The starting design is a 71-residue minibinder that lays its fourth strand alongside a strand of its target, ketohydroxyglutarate aldolase from Actinophytocola xanthii. All structures and binding effects described here are computed predictions, not laboratory measurements.

Target sequence: MERVTVTIEDGADFSTVVEALRRAGFTVAEPLETLGVVTGTVERDALASLSAVPGVSDVERQYEIQLPPPDAPVQ

Starting design: GIEIEIFQEAKNLFLAYVRYEDEDNYEHAYFLVKLEDENTITITQLGRFSYDRDKVRKMAVDKVLEIVKSQ

Co-folded model of the target and the binder:
Amino acid sequence: MERVTVTIEDGADFSTVVEALRRAGFTVAEPLETLGVVTGTVERDALASLSAVPGVSDVERQYEIQLPPPDAPVQ
Amino acid sequence: GIEIEIFQEAKNLFLAYVRYEDEDNYEHAYFLVKLEDENTITITQLGRFSYDRDKVRKMAVDKVLEIVKSQ
Repeated sequence: MERVTVTIEDGADFSTVVEALRRAGFTVAEPLETLGVVTGTVERDALASLSAVPGVSDVERQYEIQLPPPDAPVQ
Repeated sequence: GIEIEIFQEAKNLFLAYVRYEDEDNYEHAYFLVKLEDENTITITQLGRFSYDRDKVRKMAVDKVLEIVKSQ
């Protein structure tokens, strides 16, 4: 499963595009309609299908950063 | 150089406005910074930005953590 952020075109209907993304295999985490983006996950094999959804401007993988705990007791 | 301005959009969601400017060049982009849990942050670049992205991500995380610590 890949964490991605999908940018939706300004002229597209946000909820319609998000529903189409779900049908293409996208699991929605946060719909950020005011920013025109939606975050979520998709299987690696389905990643390219998200870009084909009408109304999608861009699909970007999220960069994960693991924080060291300030005090890192080992268990 | 690099300048970053942080806007808090929600409790665990921040928008980092990143600008790079020198004598001949200017680039800018938004980075979406989300606190997933106490040990995990995700960062997504929104738009084109080619200058030293690893440094930008670290700077943005540091600034977000400073805001969280002060709350």

Binder Asn39, Ile41 and Ile43 form backbone hydrogen bonds with target Leu67, Ile65 and Tyr63, respectively. Binder leucines 13, 15, 32 and 46 cover a nonpolar patch made of target Leu32, Leu35 and Val37, while binder Lys34 and Glu36 form salt bridges with target Glu30 and Arg3.

Every mutation is in the binder. Each mutant is made from, and compared with, the working design, meaning the best design so far.

Should I expect I41A/R57E to leave binding to the target intact, or change it?

Result: Change it, for the worse, the prediction says. Binder Ile41 in the fourth strand normally rests against target Leu67, and binder Arg57 in the helix against target Tyr63. The mutant has no reliable placement on the target. Alanine offers less nonpolar surface and glutamate reverses a charge, so either could be responsible.

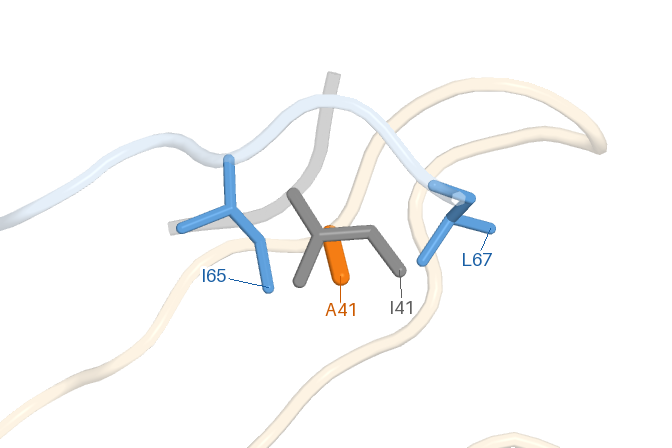
I41A beside target Ile65 and Leu67, with the old side chain gray, the new one orange and target residues blue, as in all the close-ups. Each close-up shows one of several predicted models, with close polar atoms joined by dashes; only those that persist from model to model count as bonds in the text.

Is I43S a gain-of-affinity mutation?

Result: No, predicted affinity is about the same. Serine at this fourth-strand position loses the contact with target Ile65 but keeps the backbone hydrogen bond to target Tyr63. The backbone pairing may matter more here than the side chain. The working design keeps Ile43.

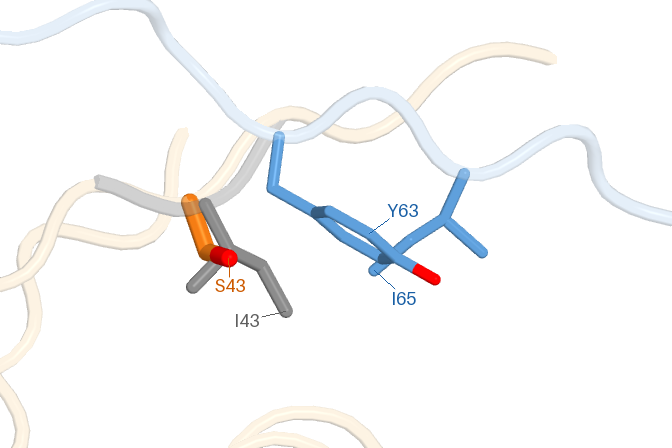
I43S with target Tyr63 and Ile65.

Would T42V/T44Q be a gain or a loss for binding?

Result: A predicted loss. In the working design's fourth strand, Thr42 lies against target Gln62 and Glu64, and Thr44 hydrogen-bonds to target Thr5. How the mutant sits is uncertain. Both mutations remove a hydroxyl facing polar neighbours, and glutamine may be too long, but their effects cannot be separated.

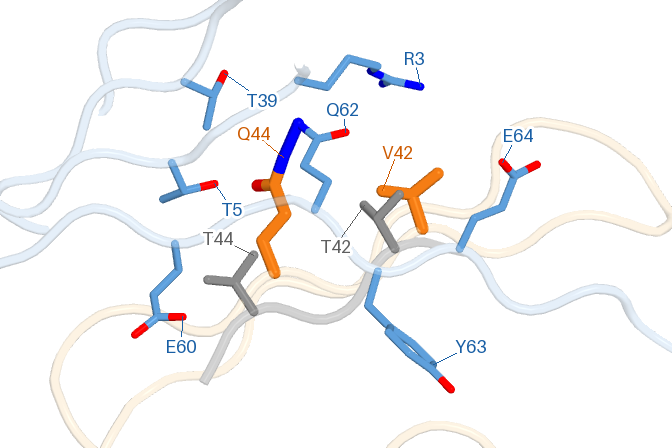
T42V/T44Q among target residues including Thr5, Gln62 and Glu64.

Is it true that I41K/I43Q would leave binding unaffected?

Result: No, binding is expected to drop. The two isoleucines that cover target Leu67 and Ile65 give way to charged and polar side chains, and no dependable complex emerges. Since binder position 43 tolerates serine, the lysine is the likelier cause, although glutamine is not tested alone.

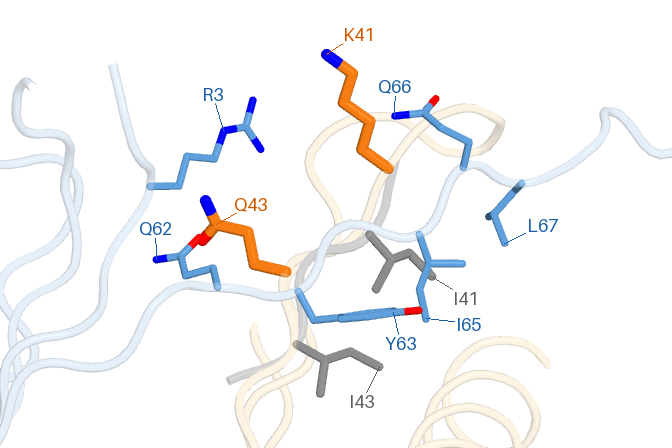
I41K/I43Q laid onto the working design's pose, near target Tyr63, Ile65 and Leu67.

Can I order N39L/I41D without worrying about losing binding?

Result: No, modelled binding drops. Binder Asn39, in the loop before the fourth strand, and Ile41 both pair with the target backbone, and the mutant cannot be placed with confidence. A short, charged aspartate beside nonpolar target Leu67 is a plausible cause, though the loop mutation may contribute.

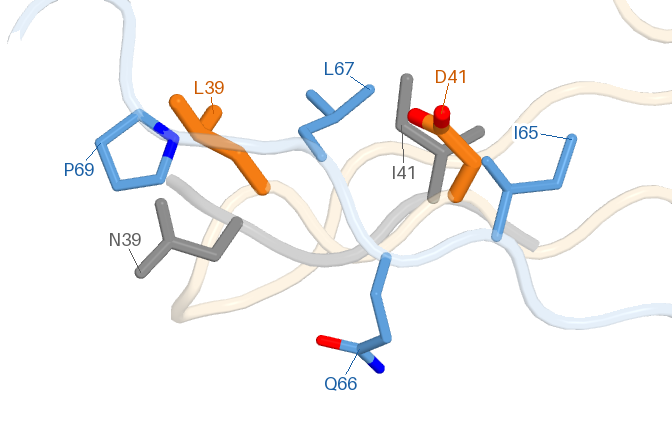
N39L/I41D superimposed on the working design's pose, with target Ile65, Gln66, Leu67 and Pro69.

Should I expect L32F to leave binding intact, or change it?

Result: Change it, with weaker binding predicted. Binder Leu32, in the third strand, meets the target's own Leu32. With phenylalanine there, the binding arrangement becomes uncertain. Both side chains are nonpolar, which suggests that the ring's size or shape is the difficulty.

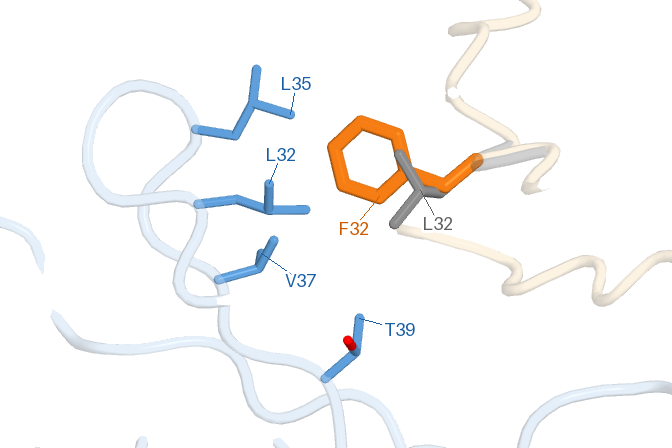
L32F laid onto the working design's pose, facing target Leu32, Leu35, Val37 and Thr39.

Is T44S/R48K a gain-of-affinity pair?

Result: Yes, computed affinity improves. Binder Ser44 keeps a hydroxyl and the hydrogen bond to target Thr5, while neither arginine nor lysine at loop position 48 touches the target consistently. Elsewhere, binder Val61 gains contact with target Ile65, and binder Leu32 and Thr42 lose contact with target Leu32 and Gln62. These shifts do not clearly explain the gain. Both mutations enter the working design.

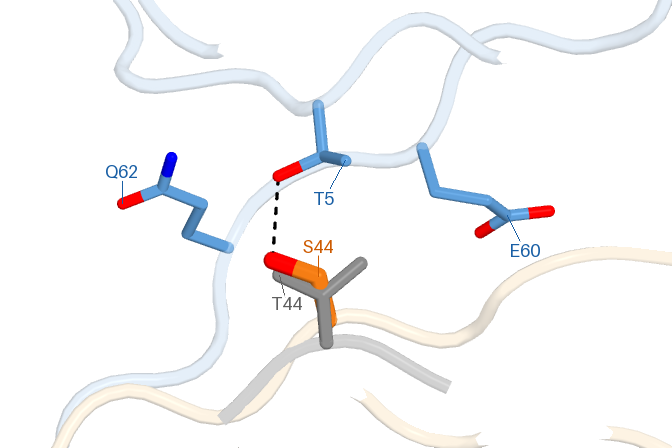
T44S with target Thr5, Glu60 and Gln62.

Would E38D/L46E be a gain or a loss for binding?

Result: A large predicted loss. In the working design's loops, Glu38 only grazes target Leu67, whereas Leu46 sits against target Val37. The mutant finds no convincing position. Shortening an acid at the fringe seems milder than bringing a charge to a nonpolar patch, but this pair alone cannot settle that.

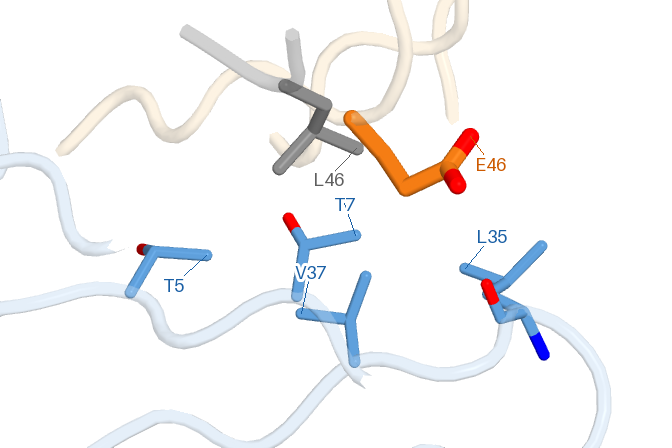
L46E near target Thr5, Thr7, Leu35 and Val37.

Is it true that L46E alone would leave binding unaffected?

Result: No, modelled binding falls sharply. Replacing the leucine that covers target Val37 again leaves the complex poorly defined, so this mutation is enough for a large loss without E38D. Glutamate would probably have to shed water against the valine with no compensating charge.

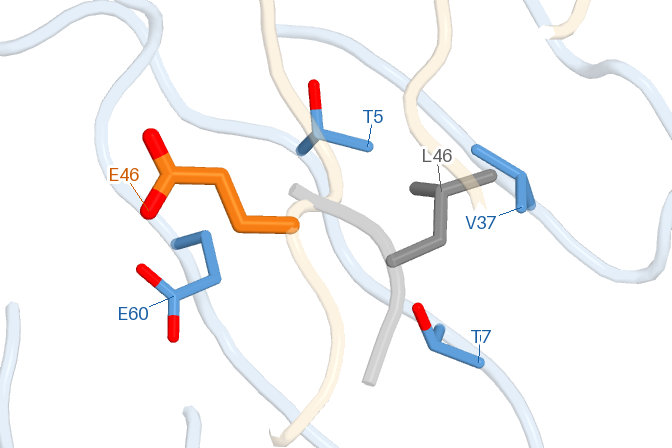
L46E superimposed on the working design's pose, with target Thr5, Thr7, Val37 and Glu60.

Can I order I41Y/R57I without worrying about losing binding?

Result: No, binding is predicted to drop. Binder Tyr41 keeps the backbone bond to target Ile65 and the contact with target Leu67, and binder Ile57 reaches target Ile65 as well as Tyr63. However, binder Val61 loses target Ile65, and binder Thr42 trades target Glu64 for Gln62. The new shapes may disturb the fit, though neither can be blamed alone.

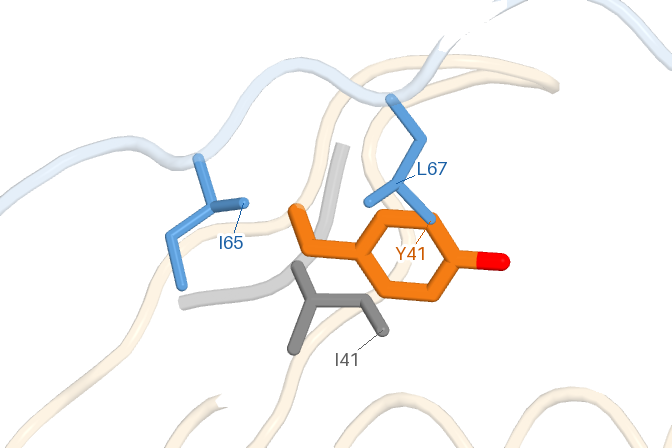
I41Y beside target Ile65 and Leu67.

Should I expect F31W/A60I to leave binding intact, or change it?

Result: Change it, for the better, according to the prediction. Neither binder position 31, in the third strand, nor 60, in the helix, holds a lasting contact with the target before or after. Yet binder Leu15 and Leu32 pick up contacts with target Leu35 and Leu32, respectively. The larger side chains may adjust the binder's own packing and so present those leucines better. Both mutations are carried forward.

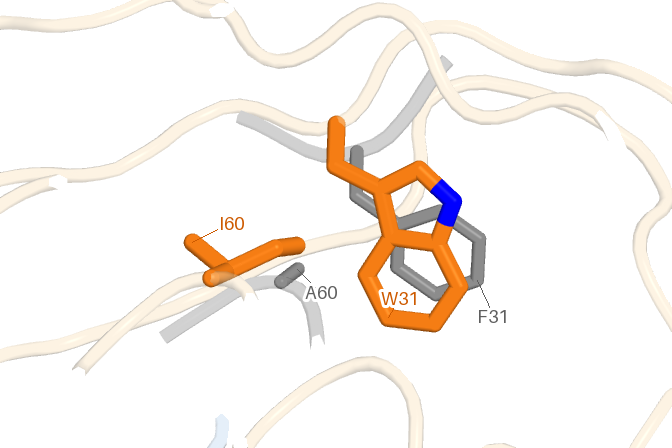
F31W/A60I, with no target residue close enough to draw.

Is E36D/Q45T a gain-of-affinity pair?

Result: No, computed affinity is essentially unchanged. Binder Asp36, in the third strand, keeps the salt bridge to target Arg3 but sits near the like charge of target Glu64. Binder Thr45 touches target Glu60, as glutamine does. Nearby contacts come and go, including a new backbone hydrogen bond from binder Leu46 to target Thr7 and a lost contact between binder Val61 and target Ile65. These may cancel out, and neither mutation is kept.

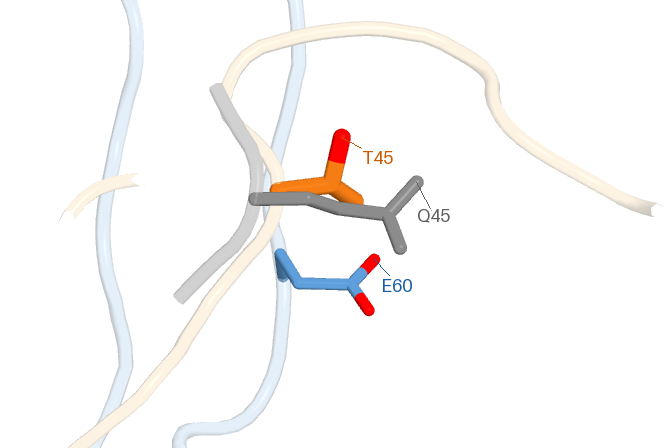
Q45T next to target Glu60.

Would E36L be a gain or a loss for binding?

Result: A loss, as modelled. Binder Leu36 still lies against target Arg3 but cannot form a salt bridge with it. The mutant carrying aspartate keeps that bridge and holds steady, so negative charge appears to be the useful feature here.

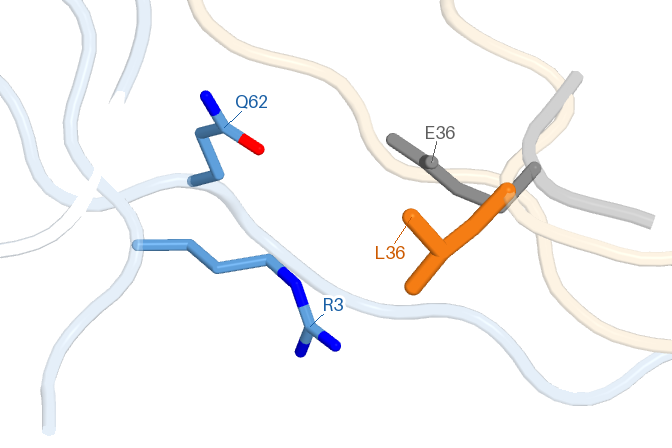
E36L with target Arg3 and Gln62.

Is it true that I41K alone would leave binding unaffected?

Result: No, predicted binding drops steeply. The isoleucine covering target Leu67 is gone, and the binder has no trustworthy placement. Charge probably suits this nonpolar spot badly. Mutants carrying alanine, aspartate or tyrosine here also fare worse, albeit with other mutations, which fits a preference for isoleucine's size and oily character.

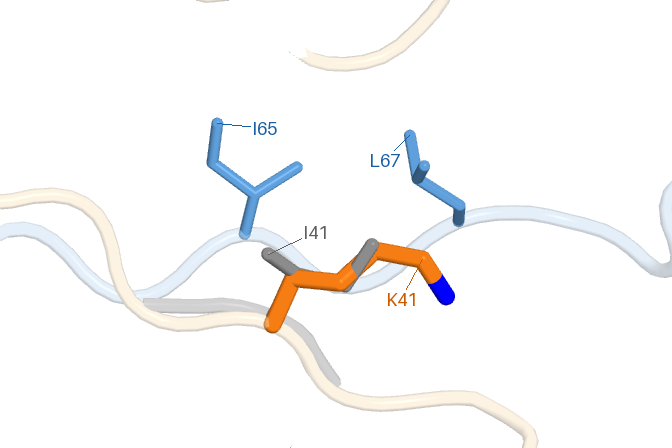
I41K beside target Ile65 and Leu67.

Can I order L32F in the present working design without worrying about losing binding?

Result: No, binding is again expected to drop. This time the contacts can be read: binder Phe32 touches both target Leu32 and Leu35. Target Leu35 loses binder Leu15 and meets binder Glu9 instead. The ring seems to displace a well-matched neighbour, so its wider reach brings no benefit.

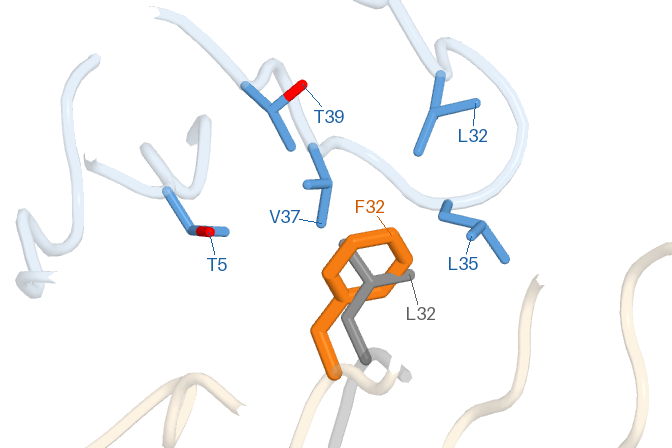
L32F among target residues including Leu32, Leu35 and Val37.

Should I expect N39M to leave binding intact, or change it?

Result: Change it, with stronger binding predicted. Binder Met39 retains the backbone hydrogen bond to target Leu67 and adds contact with target Pro68, although binder Val61 eases away from target Ile65. A flexible, nonpolar methionine plausibly suits the proline ring better than asparagine does. N39M joins the working design.

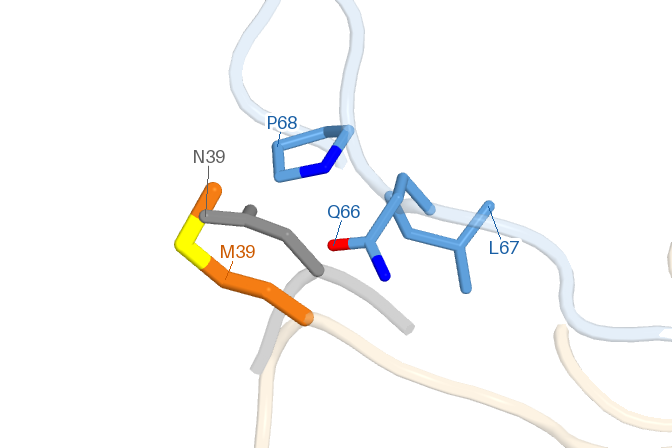
N39M with target Gln66, Leu67 and Pro68.

Is M39S/V61S a gain-of-affinity pair?

Result: No, it reduces predicted affinity. Binder Ser39 keeps the backbone bond but no longer reaches target Pro68. In the binder's helix, Val61 only brushes target Ile65 and Leu67, whereas Ser61 settles against that Ile65, as does binder Ile41. Losing the proline contact may outweigh these additions, but V61S could also carry a cost.

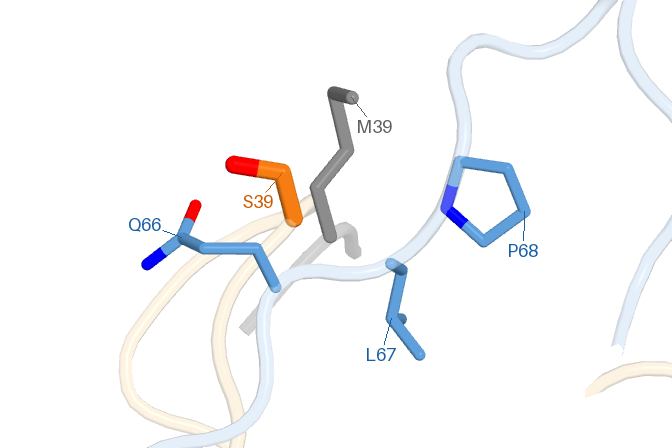
M39S with target Gln66, Leu67 and Pro68.

Would Y51K/R53L be a gain or a loss for binding?

Result: A predicted gain. Binder position 51, in a loop, and 53, in the helix, make no persistent contact with the target in either form, so direct contacts do not explain it. An effect on the binder's own shape is possible. Both mutations are kept.

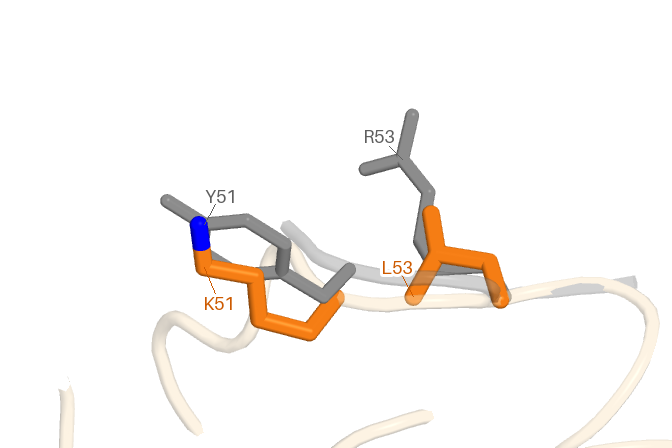
Y51K/R53L, with no target residue near enough to show.

The best design overall is F31W/N39M/T44S/R48K/Y51K/R53L/A60I. It is predicted to bind far better than the starting design, and its interface is modelled with confidence.

Final design: GIEIEIFQEAKNLFLAYVRYEDEDNYEHAYWLVKLEDEMTITISQLGKFSKDLDKVRKMIVDKVLEIVKSQ

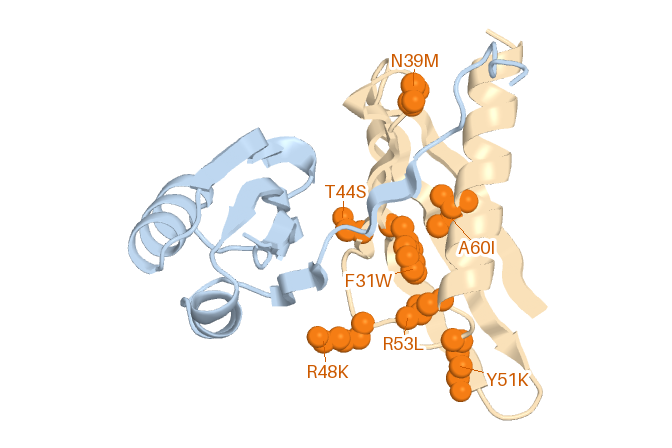
The whole final complex, with the target pale blue, the binder pale orange and the side chains that differ from the start as orange spheres.

For this target, the predictions favor a binder that pairs its backbone at positions 39, 41 and 43 with target Leu67, Ile65 and Tyr63, supported by well-fitted nonpolar side chains. The clearest needs are binder Ile41 against target Leu67 and binder Leu46 against target Val37. Leucine is preferred at binder position 32, and methionine at 39, where it meets a target proline (Pro68 at first, Pro69 in the final complex). Binder position 43 is more forgiving and accepts serine.

Around this core, the favored designs keep an acid at binder position 36 for target Arg3, although that bridge is not among the final complex's steady contacts, and a small hydroxyl side chain at 44 for target Thr5. The final complex also pairs binder Lys34 with target Glu30 and binder Lys48 with target Asp58 and Glu60, though neither lysine is tested alone. Mutations away from the interface can help too, as the pairs F31W/A60I and Y51K/R53L suggest. The predictions argue against lysine at binder position 41, glutamate at 46, phenylalanine at 32, and trading the acid at 36 for a nonpolar side chain.